The target was a nucleotidyltransferase domain-containing protein from Rhodoferax sp.

Target sequence: MRGLLSSYPQIRLAKVYGSRAKGNYREGSDIDIALDAPDMTFDAYLKLCGELDDLLLPWDIDLTLLSHIDTPDLLEHIERVGQMLWQKPL

Starting minibinder: QKKLSKKHREKFEKLRKEAEAKADKLEKVKGKEEIKEISKEILDILREMNEIILKYSSDPEEAREYFKIIRKIYIRMRRIIRRKKNQ

All structures and binding effects described here were predicted, and none was measured.

The first round tried F67W/R71H, which behaved in the model as a badly compromised binder. In the parent's third helix, Phe67 had rested on target His68, while Arg71 reached target Cys49, Asp62 and the Ile61 backbone. The variant could not be placed reliably on the target, so neither edit could be singled out.

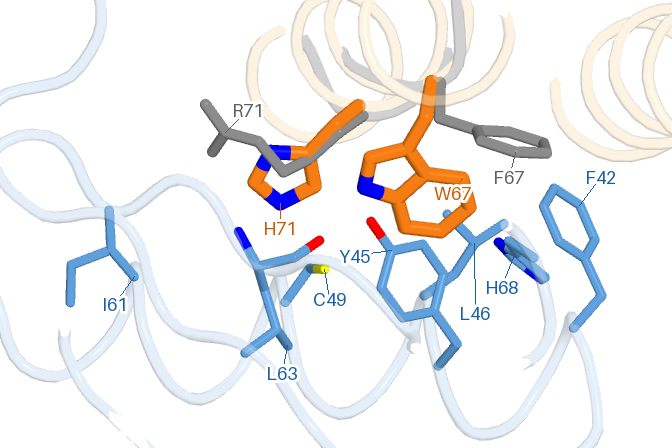
F67W/R71H laid onto the parent's pose near target Cys49 and His68, with old side chains gray, new ones orange and target residues blue. These views use one predicted model apiece and draw its polar contacts as dashes; some don't hold up in repeat predictions, and the text doesn't count them.

Next came R64L/Y74W, whose predicted affinity was about the same as the parent's. Binder Leu64 gave up arginine's bonds to target Tyr17, Asp32 and Asp62 and leaned on Thr64 and Ile69 instead. Binder Trp74 stayed against target Leu46 and hydrogen-bonded to its backbone. New contacts may have offset lost ones, and the parent stood.

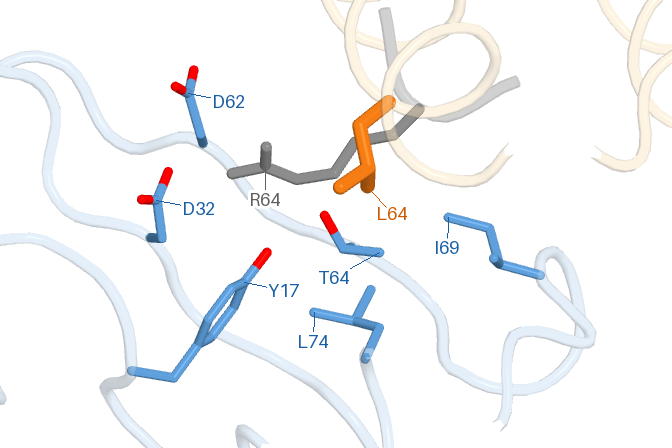
R64L with target Tyr17, Asp32, Asp62, Thr64 and Ile69.

Round three introduced L46K/N50Y, which on this prediction would make binding much weaker. Leu46 and Asn50, on the binder's second helix, had both lain against target Phe42. A charge and a bulky ring might fit poorly there, but no dependable pose emerged to show it.

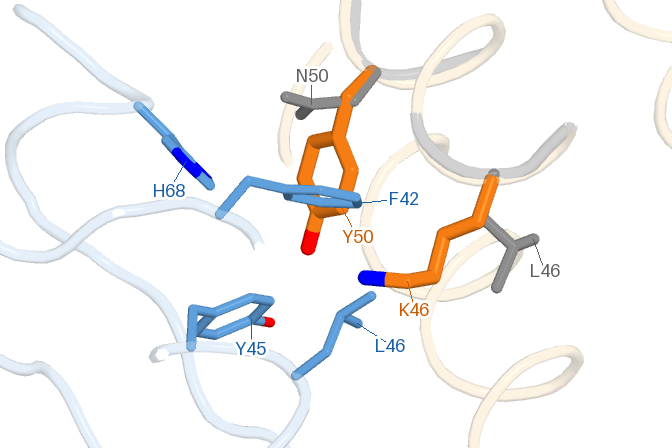
L46K/N50Y laid onto the parent's pose near target Phe42 and Leu46.

R47V, on the same helix, was predicted to be a weaker binder than the parent. Binder Arg47 had covered target Phe42 and paired its charged tip with Asp43. Valine, short and neutral, only grazed them, which suggested that this position needed reach.

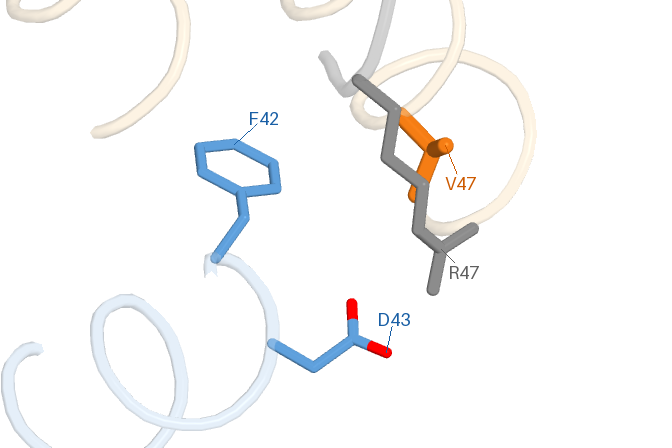
R47V with target Phe42 and Asp43.

With R78H, modelled binding improved greatly. Binder Arg78 had sat on target Gly50, hydrogen-bonded to its backbone and formed a salt bridge with Asp54. Histidine kept the Gly50 contacts and both packed against Asp54 and hydrogen-bonded to it. Glycine leaves a helix surface open, and a compact ring probably fitted there more snugly than a long, flexible chain. This became the parent.

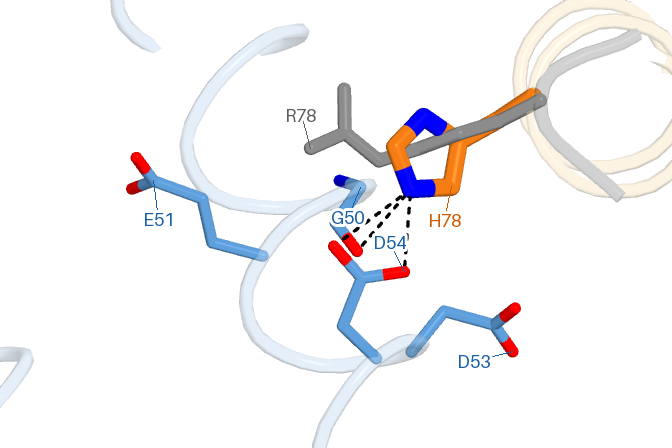
R78H with target Gly50 and Asp54.

In round six, P60Y/I75V behaved computationally as the parent's equal. At the start of the binder's third helix, Tyr60 replaced proline's contact on target Thr71 with packing on Thr64, Ile69 and Leu74 and a hydrogen bond to Tyr17. Binder Val75 still touched target Asp53 but no longer Cys49. Neither edit was kept.

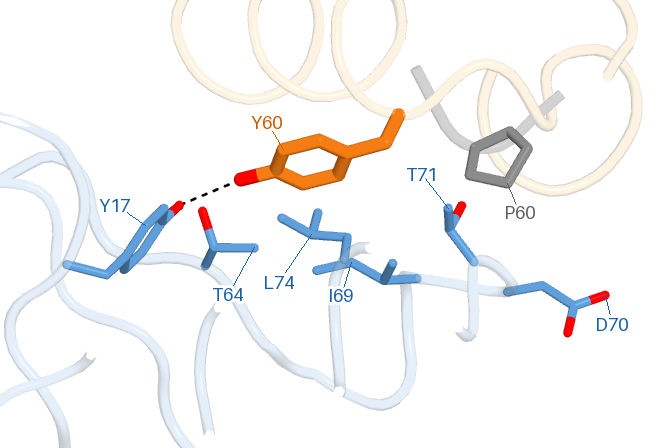
P60Y with target Tyr17, Thr64, Ile69, Thr71 and Leu74.

For N50M/I75K, predicted affinity was far lower than the parent's. Binder Asn50 had touched target Phe42, and binder Ile75 had lain across target Cys49 and Asp53. Methionine beside a ring and lysine beside an acid were chemically plausible, but the model found no convincing pose, leaving the cause open.

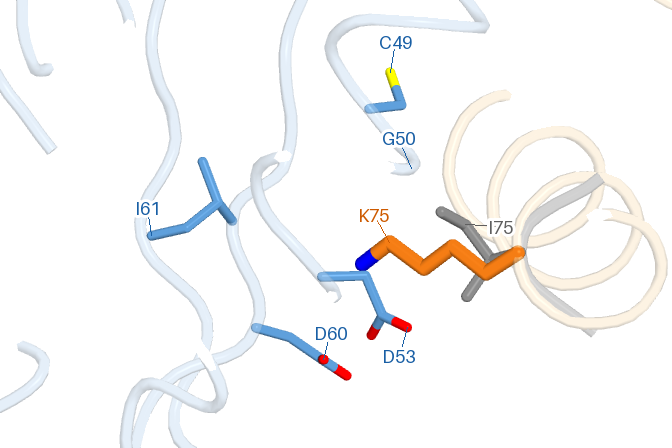
I75K with target Cys49, Gly50 and Asp53.

Round eight brought K68R/R71V, predicted to make binding little different. Binder Arg68 preserved lysine's salt bridge to target Asp62. Binder Val71 surrendered arginine's bonds to target Tyr45, Asp62 and the Leu63 backbone, but packed on Tyr45 and Cys49. That polar network apparently mattered less than its extent suggested, and the parent stayed.

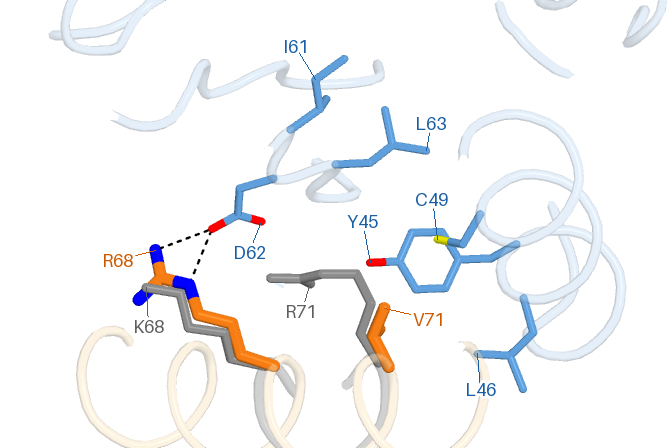
K68R/R71V with target Tyr45, Cys49, Asp62 and Leu63.

The A63K/R64K variant was a stronger binder than the parent in the model. Binder Ala63 had made no lasting contact, whereas Lys63 reached the target's His68 backbone and paired with Asp70 in the adjoining loop. Binder Lys64 kept arginine's salt bridge to target Asp32, lost Tyr17 and now only packed on Asp62. The new link to the loop was a plausible source of gain, though the edits came together. Both were carried forward.

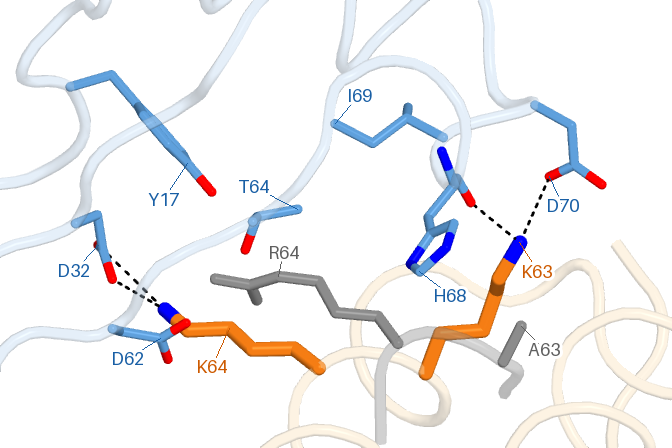
A63K/R64K with target Asp32, Asp62, His68 and Asp70.

Predicted binding worsened with K64R/R79Q. Binder Arg64 regained target Tyr17 and held Asp32 but left Asp62, while binder Gln79 reduced a salt bridge with target Asp53 to a neutral hydrogen bond and packing. Binder Lys68 also lost its pairing with target Asp30. Weaker charge complementarity may have been the cost, but either edit could have been responsible.

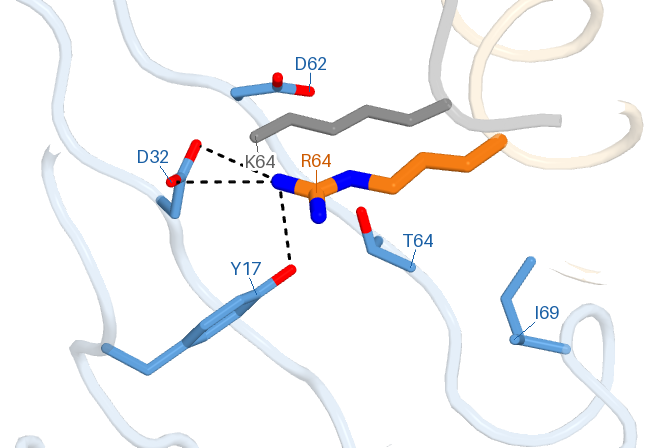
K64R with target Tyr17, Asp32 and Asp62.

In round eleven, Y74H behaved as a compromised binder in the prediction. Binder Tyr74 had spread over Leu46, Lys47 and Gly50 of the target helix. Histidine hydrogen-bonded to the Leu46 backbone but packed on that residue alone. Since tryptophan had been tolerated in a paired edit, a large aromatic surface seemed to matter more than this bond.

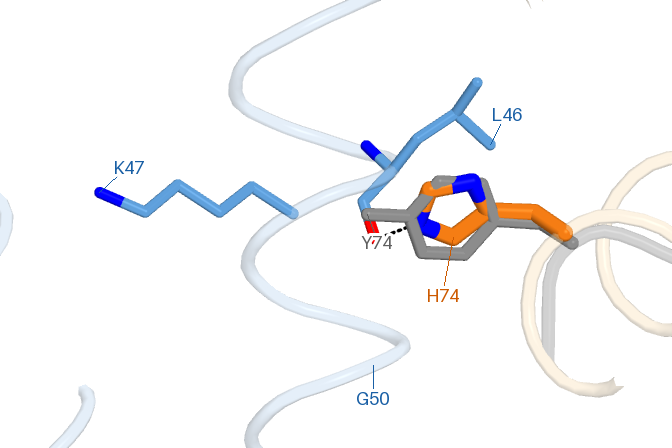
Y74H with target Leu46, Lys47 and Gly50.

With L46Y, computed affinity fell far below the parent's. Binder residue 46 touched the target's own Leu46 both before and after, but elsewhere binder Arg47 came off target Phe42, Lys64 off target Asp62, and Arg71 off target Tyr45. The larger ring may have disturbed how the binder's helices sat on the target.

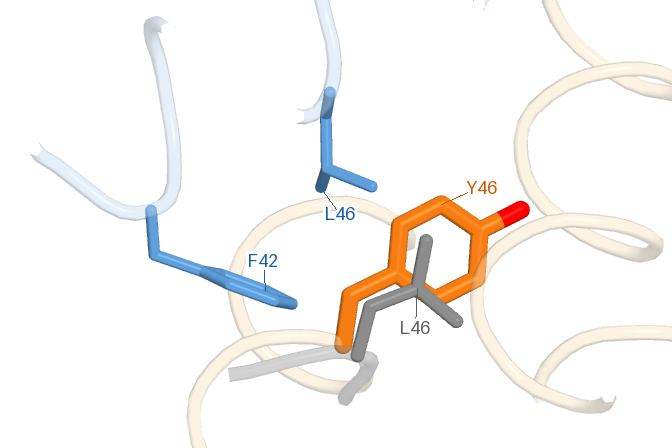
L46Y with target Phe42 and Leu46.

L46F/R47K followed, and on this prediction it would make binding much weaker. Binder Phe46 still met target Leu46, and binder Lys47 kept the salt bridge to target Asp43 but lost Phe42. The result echoed L46Y, hinting that ring bulk rather than the hydroxyl was the trouble, although the lysine may have contributed.

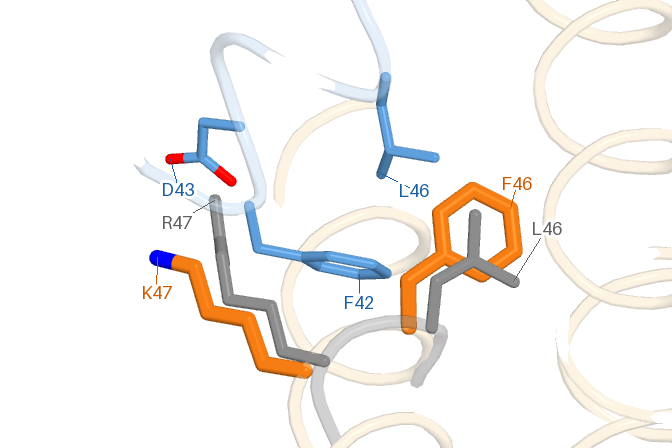
L46F/R47K with target Phe42, Asp43 and Leu46.

Round fourteen's P60D/F67M was predicted to be a stronger binder than the parent. Binder Pro60 had by now only brushed the target. Aspartate settled against target Ile69, Asp70 and Leu74 and hydrogen-bonded to Thr71 and the loop backbone, which may have outweighed the like charge of Asp70. Binder Met67 left phenylalanine's place on target His68 for Phe42 and Tyr45, rings that suit a flexible, sulfur-containing chain. The pair shared the credit and entered the parent.

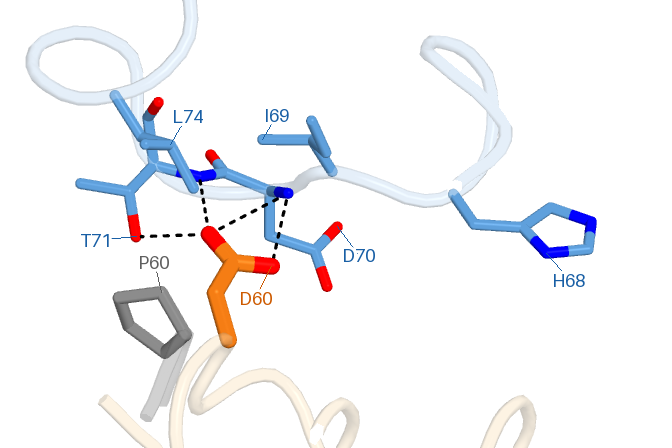
P60D with target Ile69, Asp70, Thr71 and Leu74.

Modelled binding worsened with K63L. Binder Leu63 packed on target His68 but could supply neither lysine's hydrogen bond to that residue's backbone nor its salt bridge to Asp70. As a lone edit, it supported the idea that lysine's charged tip was useful here.

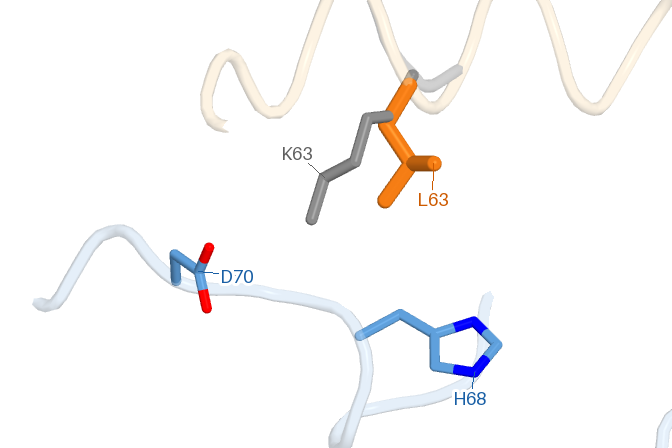
K63L with target His68 and Asp70.

In round sixteen, L43F/R47Y behaved in the model much like the parent. Binder Leu43 had scarcely reached the target, whereas phenylalanine contacted its Phe42, Asp43 and Leu46. Binder Tyr47 stayed on target Phe42 but gave up the salt bridge to Asp43. Extra packing perhaps balanced the lost charge, and the edits were not adopted.

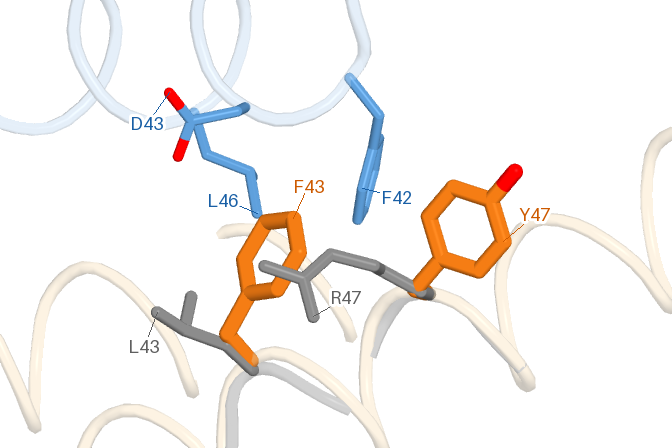
L43F/R47Y with target Phe42, Asp43 and Leu46.

With R71V alone, predicted affinity was about the same as the parent's. Valine again kept the packing on target Tyr45 and Cys49 while dropping arginine's polar bonds, and binder Lys68 picked up target Asp62, perhaps compensating. Arg71 remained, though a small hydrophobic residue appeared sufficient.

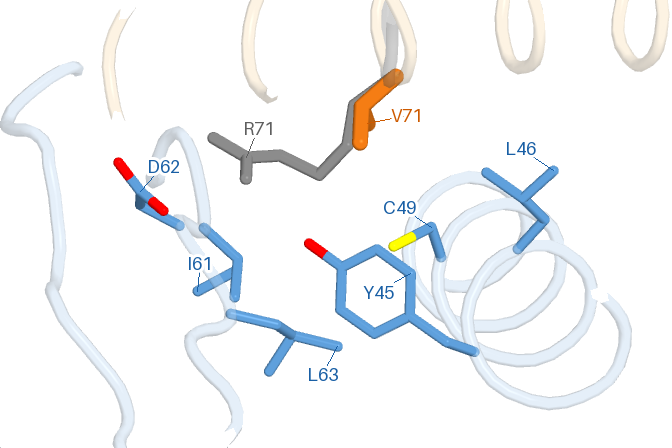
R71V with target Tyr45, Cys49, Asp62 and Leu63.

D60P/K63A restored the starting residues at these positions, and was predicted to make binding much weaker. Binder Pro60 only touched target Thr71, and Ala63 made no sustained contact, so their bonds to the target's His68–Thr71 stretch vanished. Met67 and Lys64 were still present, which pointed to the grip on this loop as important in its own right.

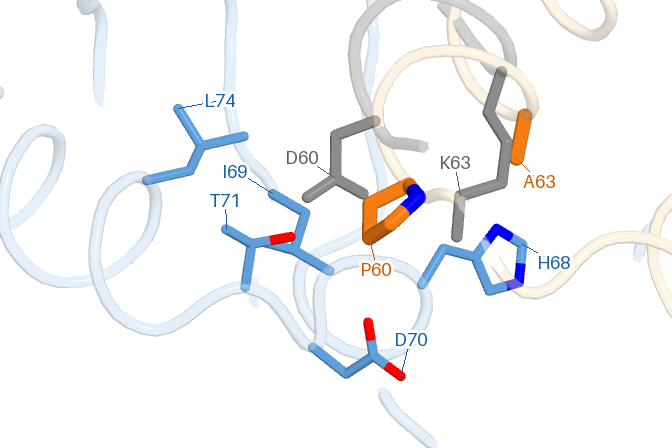
D60P/K63A with target His68, Ile69, Asp70 and Thr71.

In round nineteen, R47H/R79E was a weaker binder than the parent by prediction. Binder His47 kept target Phe42 but had a hydrogen bond to Asp43 in place of the salt bridge. Binder Glu79 put a negative charge beside target Asp53, where arginine had attracted it. Repulsion was a likely contributor, though the edits were not separated.

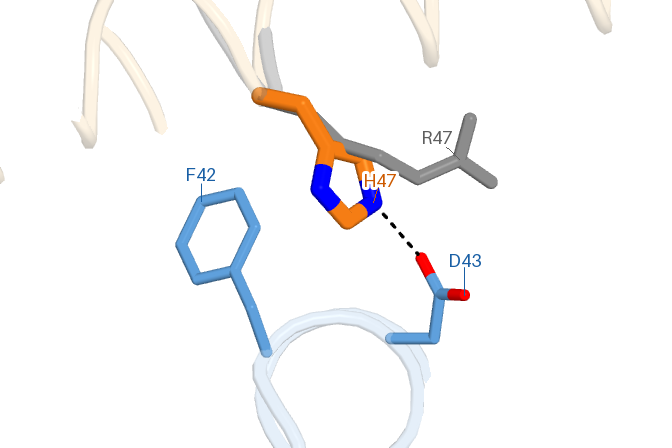
R47H with target Phe42 and Asp43.

The best design was therefore the one from round fourteen, carrying P60D/A63K/R64K/F67M/R78H. It was predicted to bind far better than the start, with a confidently modelled interface.

Final sequence: QKKLSKKHREKFEKLRKEAEAKADKLEKVKGKEEIKEISKEILDILREMNEIILKYSSDDEEKKEYMKIIRKIYIRMHRIIRRKKNQ

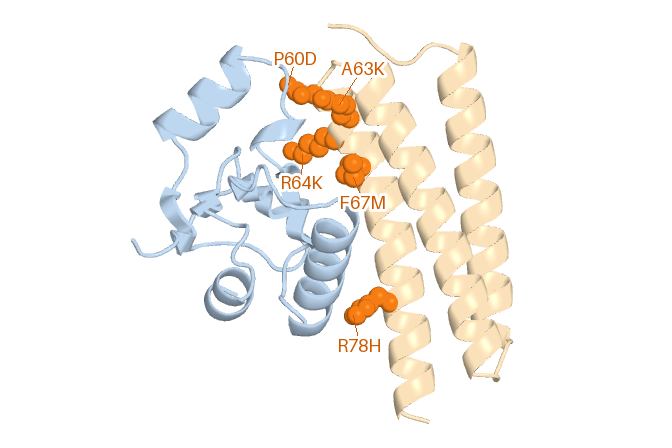
The final complex, with the target pale blue, the binder pale orange and side chains that differ from the start as orange spheres.

Taken together, the predictions favored a binder whose third helix was anchored at well-separated points. One was the target's His68–Thr71 stretch, held by a short hydrogen-bond acceptor at binder position 60 and a positive donor at 63, as Asp60 and Lys63 provided. The other was target Gly50 and Asp54, where the compact polar ring of binder His78 gave the clearest gain from any lone edit.

Between these anchors they favored packing on the target helix, with a large aromatic at binder position 74 and, less certainly, methionine at 67, while either arginine or valine served at 71. On the binder's second helix they preferred leucine at 46 and a side chain at 47 long enough to cover target Phe42. The best design also faced target Asp32, Asp43 and Asp53 with positive residues at binder positions 64, 47 and 79, although these charges were never changed in isolation from other effects.

The predictions argued against aromatic rings at binder position 46, valine at 47, histidine at 74 and removing the lysine at 63. More tentatively, since the evidence came only from paired edits, they also disfavored replacing binder Asn50 or neutralizing or reversing the charge at 79.